The target is the archaeal large ribosomal subunit protein eL20.

Target sequence: MSEIKIFRIIGNYMKNHKKYLFRKEVRALKEENALEKVLSQITSIGIFRRQISIQEIKEITLDEAQNYLIKELSE

Starting antibody Fv, numbered sequentially along each chain: VH: QVQLQQPGAELVMPGASVKLSCKASGYRFTIFYMHWVKQRPGEGLEWIGEILPILDETNDNQKFKGKATLTVDKSSSTAYMQLSSLTSEDSAVYYCARTLDPYSGQAGMGYWGQGTSVTVSS VL: DIQMTQSPSSLSASLGGKVTITCKASQDIDDVLAWYQHKPGKGPRLLIHYASTLLPGIPSRFSGSGSGRDYSFSISNLEPVDIATYYCLQAYRRDTFGAGTKLELK

In silico complex, binder last:
Amino acid sequence: MSEIKIFRIIGNYMKNHKKYLFRKEVRALKEENALEKVLSQITSIGIFRRQISIQEIKEITLDEAQNYLIKELSE
Amino acid sequence: QVQLQQPGAELVMPGASVKLSCKASGYRFTIFYMHWVKQRPGEGLEWIGEILPILDETNDNQKFKGKATLTVDKSSSTAYMQLSSLTSEDSAVYYCARTLDPYSGQAGMGYWGQGTSVTVSS
Amino acid sequence: DIQMTQSPSSLSASLGGKVTITCKASQDIDDVLAWYQHKPGKGPRLLIHYASTLLPGIPSRFSGSGSGRDYSFSISNLEPVDIATYYCLQAYRRDTFGAGTKLELK
Repeated sequence: MSEIKIFRIIGNYMKNHKKYLFRKEVRALKEENALEKVLSQITSIGIFRRQISIQEIKEITLDEAQNYLIKELSE
Repeated sequence: QVQLQQPGAELVMPGASVKLSCKASGYRFTIFYMHWVKQRPGEGLEWIGEILPILDETNDNQKFKGKATLTVDKSSSTAYMQLSSLTSEDSAVYYCARTLDPYSGQAGMGYWGQGTSVTVSS
Repeated sequence: DIQMTQSPSSLSASLGGKVTITCKASQDIDDVLAWYQHKPGKGPRLLIHYASTLLPGIPSRFSGSGSGRDYSFSISNLEPVDIATYYCLQAYRRDTFGAGTKLELK
């Protein structure tokens, strides 16, 4: 069993001719699990998966994490 | 030096199946959509579908449901399309093509294989 | 499914002239429309995506415009190298090519 990791995912999507940037930090076993979590969050607001462009997927340390909830849950 | 390598030709019998390959190199295979496109002689381009290898997720043209199945082998960076129950209507050139941007299916097909000419003989 | 109606099916025009090709989508595609050039014996070439954005290296005599359901593609100062078949493609949810426009020079 692999250890739970923290991933930062930065990307954007286009809607109504505007670019919307997003930055998410999620706990996951692997990169693909983190990607699925973030895509599911964004598609839940009506954005299609193929609309989403990913700029960065990076495993980060607890010290690098900026999301308050992620830090508390990872204690 | 993105490269998509396809066999030049396949000769197949009616009723059979064929599995077409598209060997990718020069980029991180898993994070770009791979598309498949059909062109019959003298006819236009027709989109078959796409697959995102990291998620093993497909998005297919309904017209090809039951005819074309898209898969990948991540360890060999190879995309496959299986065509089943072949008829003369399936005689065409089949291209694989990679999208421009990682993870995006909307950016356009910027890199193309040379195409595989499939001939379904009587 | 989203259908694309491309017209005309063929064009004949003079060197140095201008041509315009249109595509109409069966629904709003939010400008997610591309234009491709296809010459015999070669793979297709992406010219324009997101309706009006030229790819790097594409001459400025190529242009695209439109929104919603209605899109146009133009070539000005026609050159012999522009002899090809041109396709629109909507990439909103699934991809759909238009039927194509065969361009010939007089």

All structures and changes in binding described here are computed, not measured.

## Design 1: heavy-chain 55 and 102

Heavy-chain L55D/P102E is predicted to be severely damaging relative to the starting antibody, which remains the template. Leu55 in CDR-H2 rests against the target's helical Leu35, while Pro102 in CDR-H3 grazes target Ser53 and Ile54. The variant cannot be placed reliably. Putting carboxylates beside these largely nonpolar contacts may be costly, though neither replacement can be blamed alone.

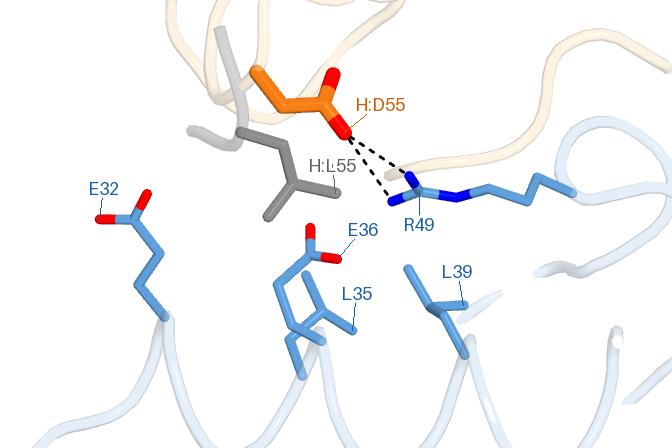
Heavy-chain L55D near target Glu32, Leu35 and Glu36, with the old side chain gray, the new one orange and target residues blue. Dashes in these pictures mark polar contacts in a single prediction; some don't hold up in repeat predictions, and the text doesn't count them.

## Design 2: light-chain 30 and 95

With light-chain D30N/D95Y, the modelled interaction gets much weaker, and the template stays. Asp30 in CDR-L1 hydrogen-bonds to the backbone of target Asn16, and Asp95 in CDR-L3 forms a salt bridge with target Arg50. No dependable binding arrangement emerges. Asparagine can still hydrogen-bond, but tyrosine cannot supply a negative charge, making the salt bridge the likelier loss.

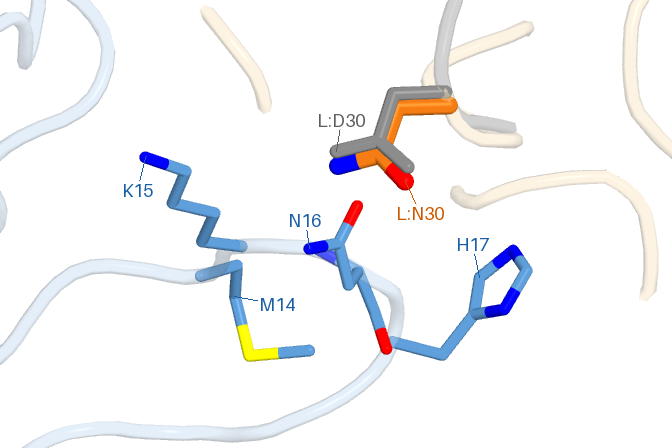
Light-chain D30N near target Asn16 and His17, with the variant laid onto the earlier design's pose.

## Design 3: heavy-chain 102 and 105

Heavy-chain P102K/G105P is predicted to be tolerated, with no clear gain, so it is not kept. Lys102 stays as marginal as the proline, skimming target Ile54 and Gln55. Gly105 hydrogen-bonds to target Arg50 through its backbone, whereas Pro105, which has no amide hydrogen, leans against that arginine. The added surface contact may offset the lost bonding.

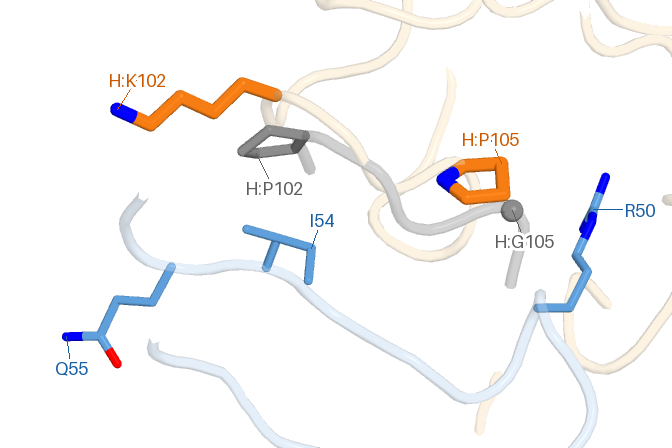
Heavy-chain P102K/G105P with target Arg50, Ile54 and Gln55.

## Design 4: heavy-chain 52 and 106

Heavy-chain L52W/Q106N is predicted to improve binding and becomes the template. Leu52 in CDR-H2 makes no consistent contact, but the larger Trp52 reaches target Leu35 and Leu39, a hydrophobic helical patch well suited to an indole ring. Asn106 gives up glutamine's contact with target Gln51, stays against Arg50 and hydrogen-bonds to its backbone. Either replacement could contribute.

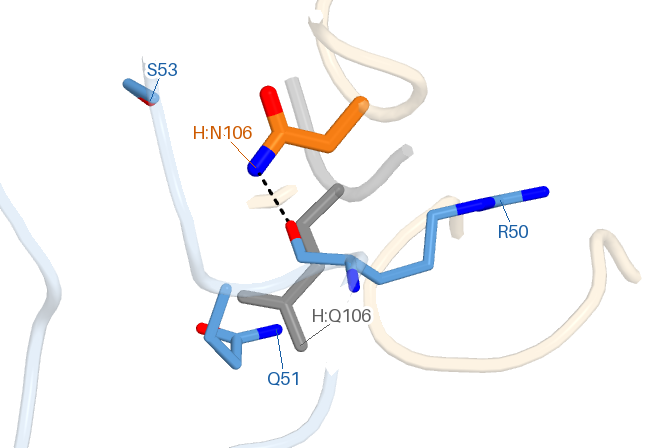
Heavy-chain Q106N beside target Arg50, Gln51 and Ser53.

## Design 5: heavy-chain 28 and 54

Heavy-chain R28H/I54R is predicted to destabilize the complex greatly and is discarded. In the template, Arg28 in CDR-H1 forms a salt bridge with target Glu31, and Ile54 lies against target Glu31, Glu32 and Leu35. The variant's position is uncertain. Histidine is shorter and mostly neutral, so it probably loses the bridge, while Arg54 may fit poorly against the leucine despite the nearby glutamates.

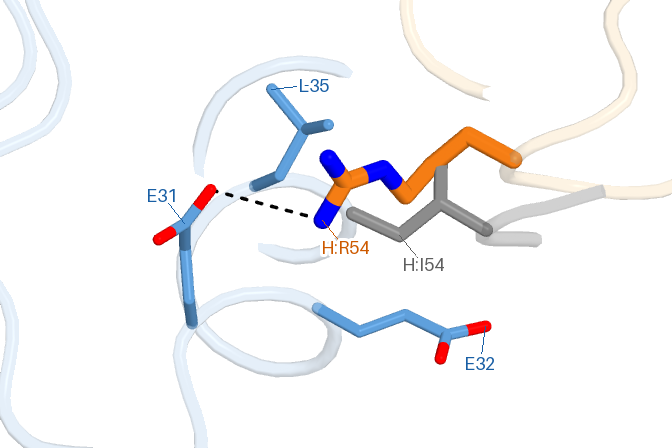
Heavy-chain I54R near target Glu31, Glu32 and Leu35.

## Design 6: heavy-chain 105 and light-chain 30

Combining heavy-chain G105W with light-chain D30G is predicted to impair binding severely, leaving the template unchanged. Here Gly105 only brushes target Arg50, and Asp30 hydrogen-bonds to target His17. No trustworthy arrangement is found for the variant. Tryptophan may be too bulky beside the arginine, and glycine removes Asp30's bonding side chain.

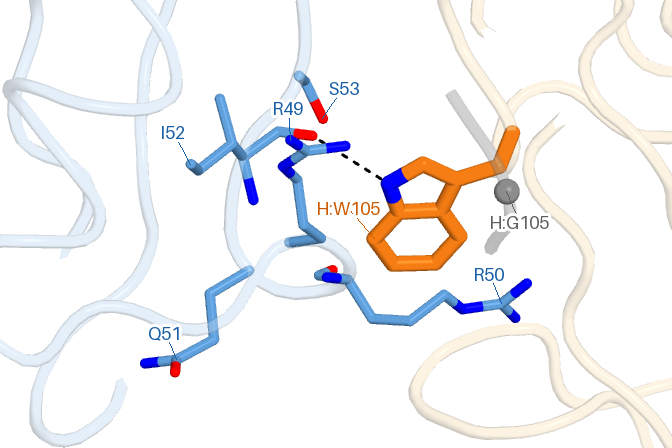
Heavy-chain G105W among target Arg49, Arg50, Gln51, Ile52 and Ser53.

## Design 7: heavy-chain 106 and light-chain 94

Heavy-chain N106Q with light-chain R94D is predicted to be advantageous, and both enter the template. The restored Gln106 stays against target Arg50 without asparagine's hydrogen bond. Position 94 hardly contacts Arg50 with either residue, though aspartate could ease charge repulsion. Hydrogen bonds appear elsewhere, from heavy-chain Ser104 to target Ser53, light-chain Asp30 to the target His17 backbone, and light-chain Arg93 to target Gln51. The benefit may therefore be indirect.

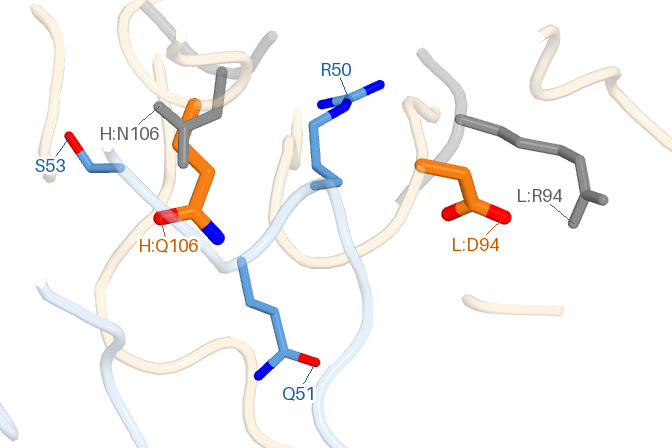
Heavy-chain N106Q and light-chain R94D with target Arg50, Gln51 and Ser53.

## Design 8: heavy-chain 102

The single heavy-chain replacement P102N is predicted to stabilize the complex and is carried forward. Proline merely skirts target Ile54. Asn102 hydrogen-bonds through its backbone to target Asn12 and Lys19, and both bonds to and rests against Gln55. A more flexible backbone and a small amide seem to suit these polar strand residues. Contacts shift elsewhere too: heavy-chain Trp52 reaches target Ile54, while heavy-chain Tyr103 leaves target Glu31 and Leu35.

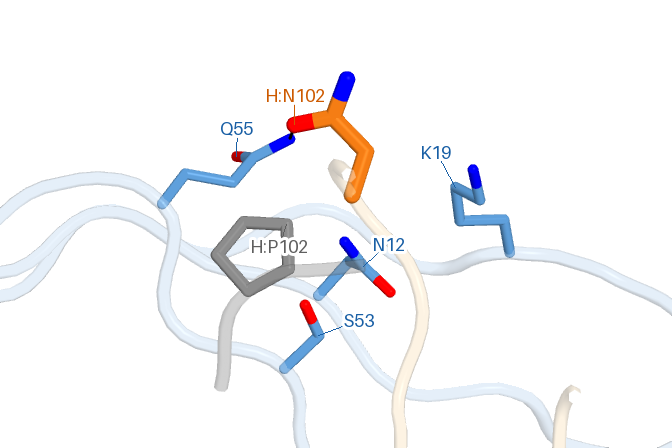
Heavy-chain P102N with target Asn12, Lys19, Ser53 and Gln55, the old binder laid onto the new pose.

## Design 9: heavy-chain 52 and light-chain 93

Heavy-chain W52Y together with light-chain R93W makes the modelled interaction weaker, and neither is retained. Tyr52 keeps target Leu35 but loses Leu39 and Ile54. Trp93 reproduces arginine's contact with target Phe48 and its backbone bond to Arg50. Reduced hydrophobic coverage is the visible loss, but the altered charge and bulk at 93 could also matter.

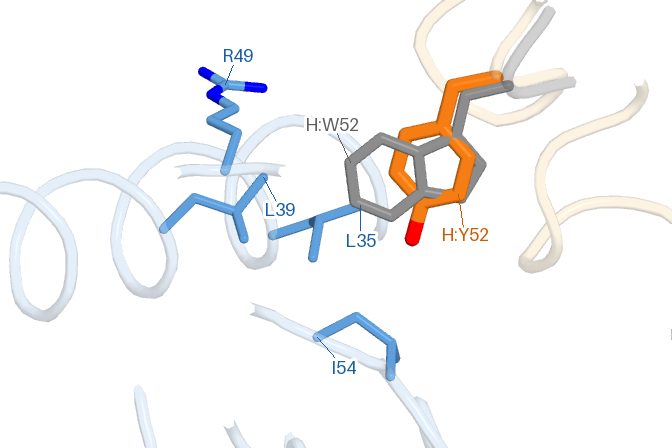
Heavy-chain W52Y near target Leu35, Leu39 and Ile54.

## Design 10: heavy-chain 57 and 104

Heavy-chain E57D/S104Q is predicted to be damaging, so the template stands. Asp57 preserves the salt bridge with target Arg49 and avoids glutamate's closeness to target Glu36. Ser104 bonds to the target Arg50 backbone and nestles against Gln51 and Ile52, whereas the longer Gln104 engages target Asn12 and Ser53. Heavy-chain Asn102 also loses its bonds to target Lys19 and Gln55, suggesting that glutamine unsettles the loop.

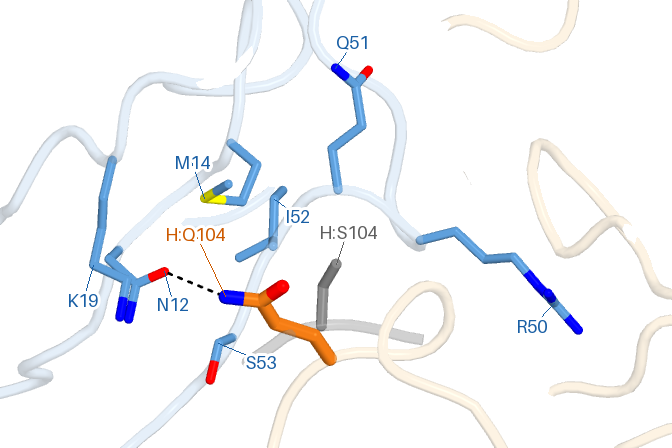
Heavy-chain S104Q among target Asn12, Arg50, Gln51, Ile52 and Ser53.

## Design 11: light-chain 92 and 95

A large predicted loss of binding follows light-chain Y92V/D95M, which is dropped. Val92 gains a backbone bond to target Arg50 but lacks tyrosine's aromatic contact with target Phe48. Neutral Met95 gives up the Arg50 salt bridge, and heavy-chain Asn102 loses its hydrogen bonds too. As in design 2, removing the charge at 95 accompanies a steep decline, although neither design isolates it.

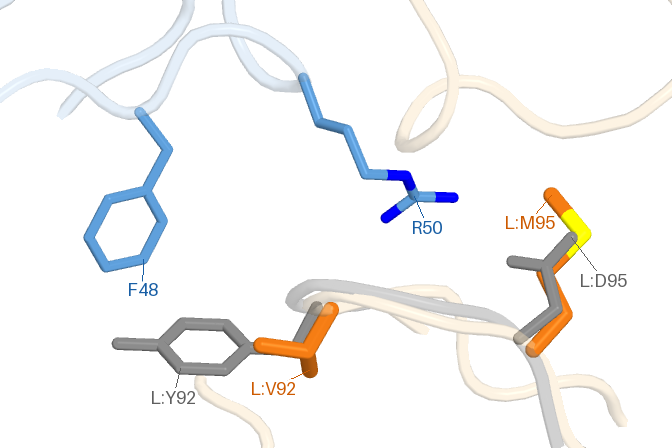
Light-chain Y92V/D95M with target Phe48 and Arg50.

## Design 12: heavy-chain 52 and light-chain 94

Heavy-chain W52F with light-chain D94R is predicted to be tolerated, without displacing the template. Like tyrosine, Phe52 keeps only target Leu35, and position 94 remains at the fringe of target Arg50. Heavy-chain Ser104 gains a bond to the target Gln51 backbone, while heavy-chain Gln106 leaves Arg50. Unless these shifts compensate, lost coverage at 52 is unlikely to explain design 9 by itself.

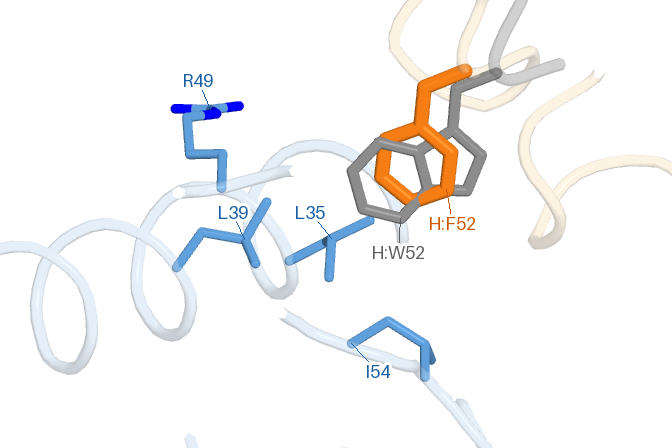
Heavy-chain W52F near target Leu35, Leu39 and Ile54.

## Design 13: heavy-chain 104

On its own, heavy-chain S104N is predicted to impair binding and is not adopted. Asn104 spreads across target Arg50 to Ser53 and bonds to the backbone of Gln51 instead of Arg50. However, heavy-chain Asn102 no longer rests against target Gln55, nor heavy-chain Tyr103 against target Lys19. As with glutamine, a larger side chain here appears to gain contacts at its neighbors' expense.

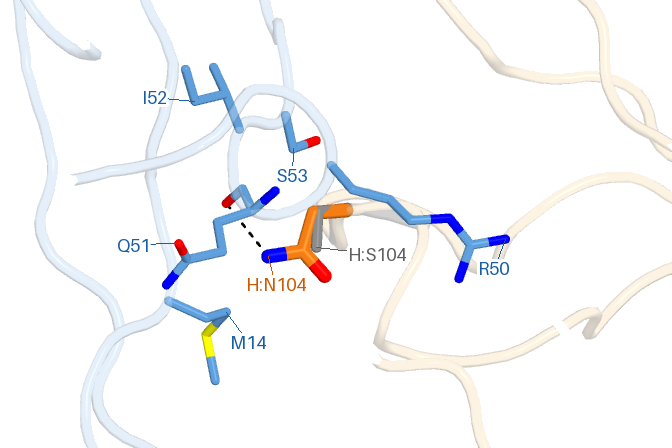
Heavy-chain S104N beside target Arg50, Gln51, Ile52 and Ser53.

## Design 14: heavy-chain 105 and light-chain 94

With heavy-chain G105A and light-chain D94R, the modelled interaction gets stronger, giving a new template. Ala105 keeps glycine's backbone-to-backbone bond with target Arg50 and, though other backbone bonding to it lapses, adds a methyl group against that residue. Heavy-chain Tyr33 now meets Arg50 as well, and heavy-chain Ser104 bonds to the target Gln51 backbone. Arg94 remains peripheral, so a snugger fit around alanine is plausible but unproven.

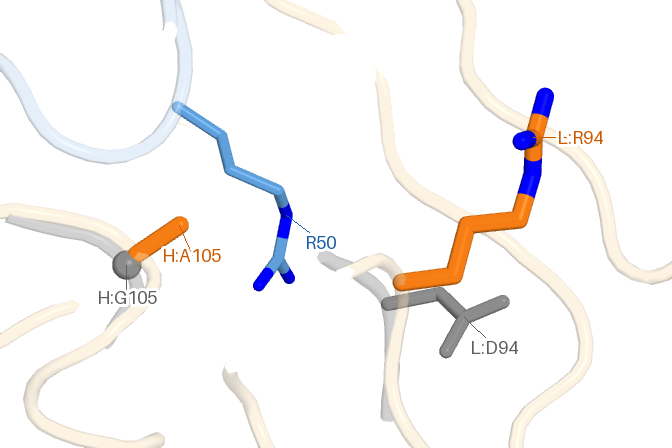
Heavy-chain G105A and light-chain D94R around target Arg50.

## Design 15: heavy-chain 28 and light-chain 95

Heavy-chain R28Q plus light-chain D95E is predicted to destabilize the complex, and the template is unchanged. Arg28 pairs with target Glu31 and bonds to the target Ile57 backbone, while Gln28 makes no lasting contact. Glu95 preserves the salt bridge with target Arg50, although heavy-chain Tyr33 slips away from that arginine. Losing the long, positive side chain at 28 seems the likelier cause.

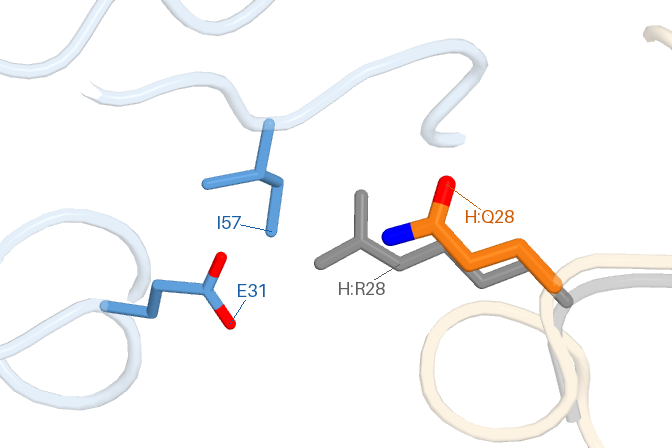
Heavy-chain R28Q with target Glu31 and Ile57.

## Design 16: heavy-chain 33 and 103

Heavy-chain Y33S/Y103S is predicted to be damaging and is set aside. Ser33 loses tyrosine's contact with target Arg50. Ser103 keeps the backbone bond to target Ser53 but no longer lies against Lys19, and neighboring heavy-chain Asn102 and Ser104 also lose hydrogen bonds. Aromatic rings suit the long side chains of arginine and lysine, and serine is probably too small to substitute.

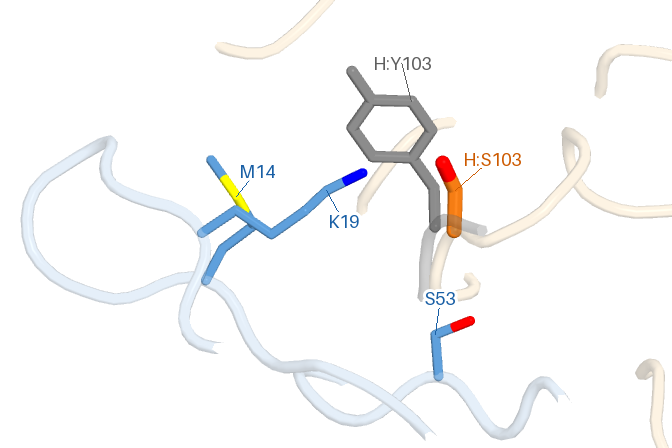
Heavy-chain Y103S near target Met14, Lys19 and Ser53.

## What the target wants

Design 14 is the best overall and is predicted to bind far better than the starting antibody. It carries heavy-chain L52W/P102N/G105A, with heavy-chain 106 and light-chain 94 back at their original residues.

Its sequence: VH: QVQLQQPGAELVMPGASVKLSCKASGYRFTIFYMHWVKQRPGEGLEWIGEIWPILDETNDNQKFKGKATLTVDKSSSTAYMQLSSLTSEDSAVYYCARTLDNYSAQAGMGYWGQGTSVTVSS VL: DIQMTQSPSSLSASLGGKVTITCKASQDIDDVLAWYQHKPGKGPRLLIHYASTLLPGIPSRFSGSGSGRDYSFSISNLEPVDIATYYCLQAYRRDTFGAGTKLELK

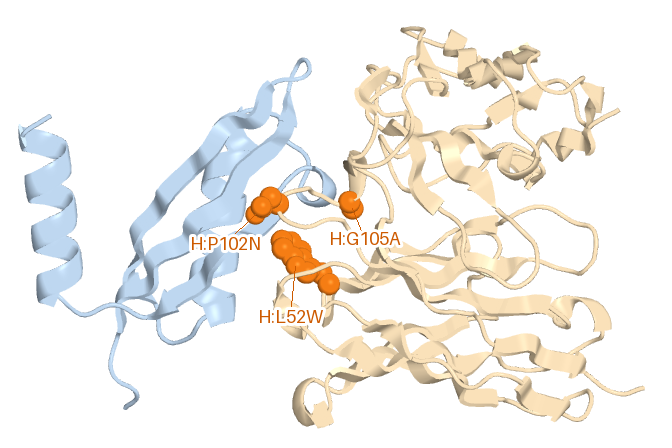
The whole final complex, with the target pale blue, the binder pale orange and side chains that differ from the start as orange spheres.

The predictions favor enclosing target Arg50 with acids at heavy-chain 50 and light-chain 95, tyrosine at heavy-chain 33, and a compact residue such as alanine at heavy-chain 105. Complementary charges also serve target Glu31 and Arg49, through heavy-chain Arg28 and Glu57.

The target patch of Leu35, Leu39 and Ile54 suits hydrophobic residues at heavy-chain 52, 54 and 55, with tryptophan at 52 covering the most, though phenylalanine appears tolerable. Target Phe48 is met by the ring of light-chain Tyr92, and target His17 by light-chain Asp31. Along the target's strands, the models prefer asparagine at heavy-chain 102, tyrosine at 103 and serine at 104.

The clearest thing to avoid is enlarging heavy-chain 104. Evidence from paired replacements also argues against neutralizing heavy-chain 28 or light-chain 95, putting charges at heavy-chain 54 or 55, shrinking the contacting tyrosines, or placing a bulky aromatic at heavy-chain 105.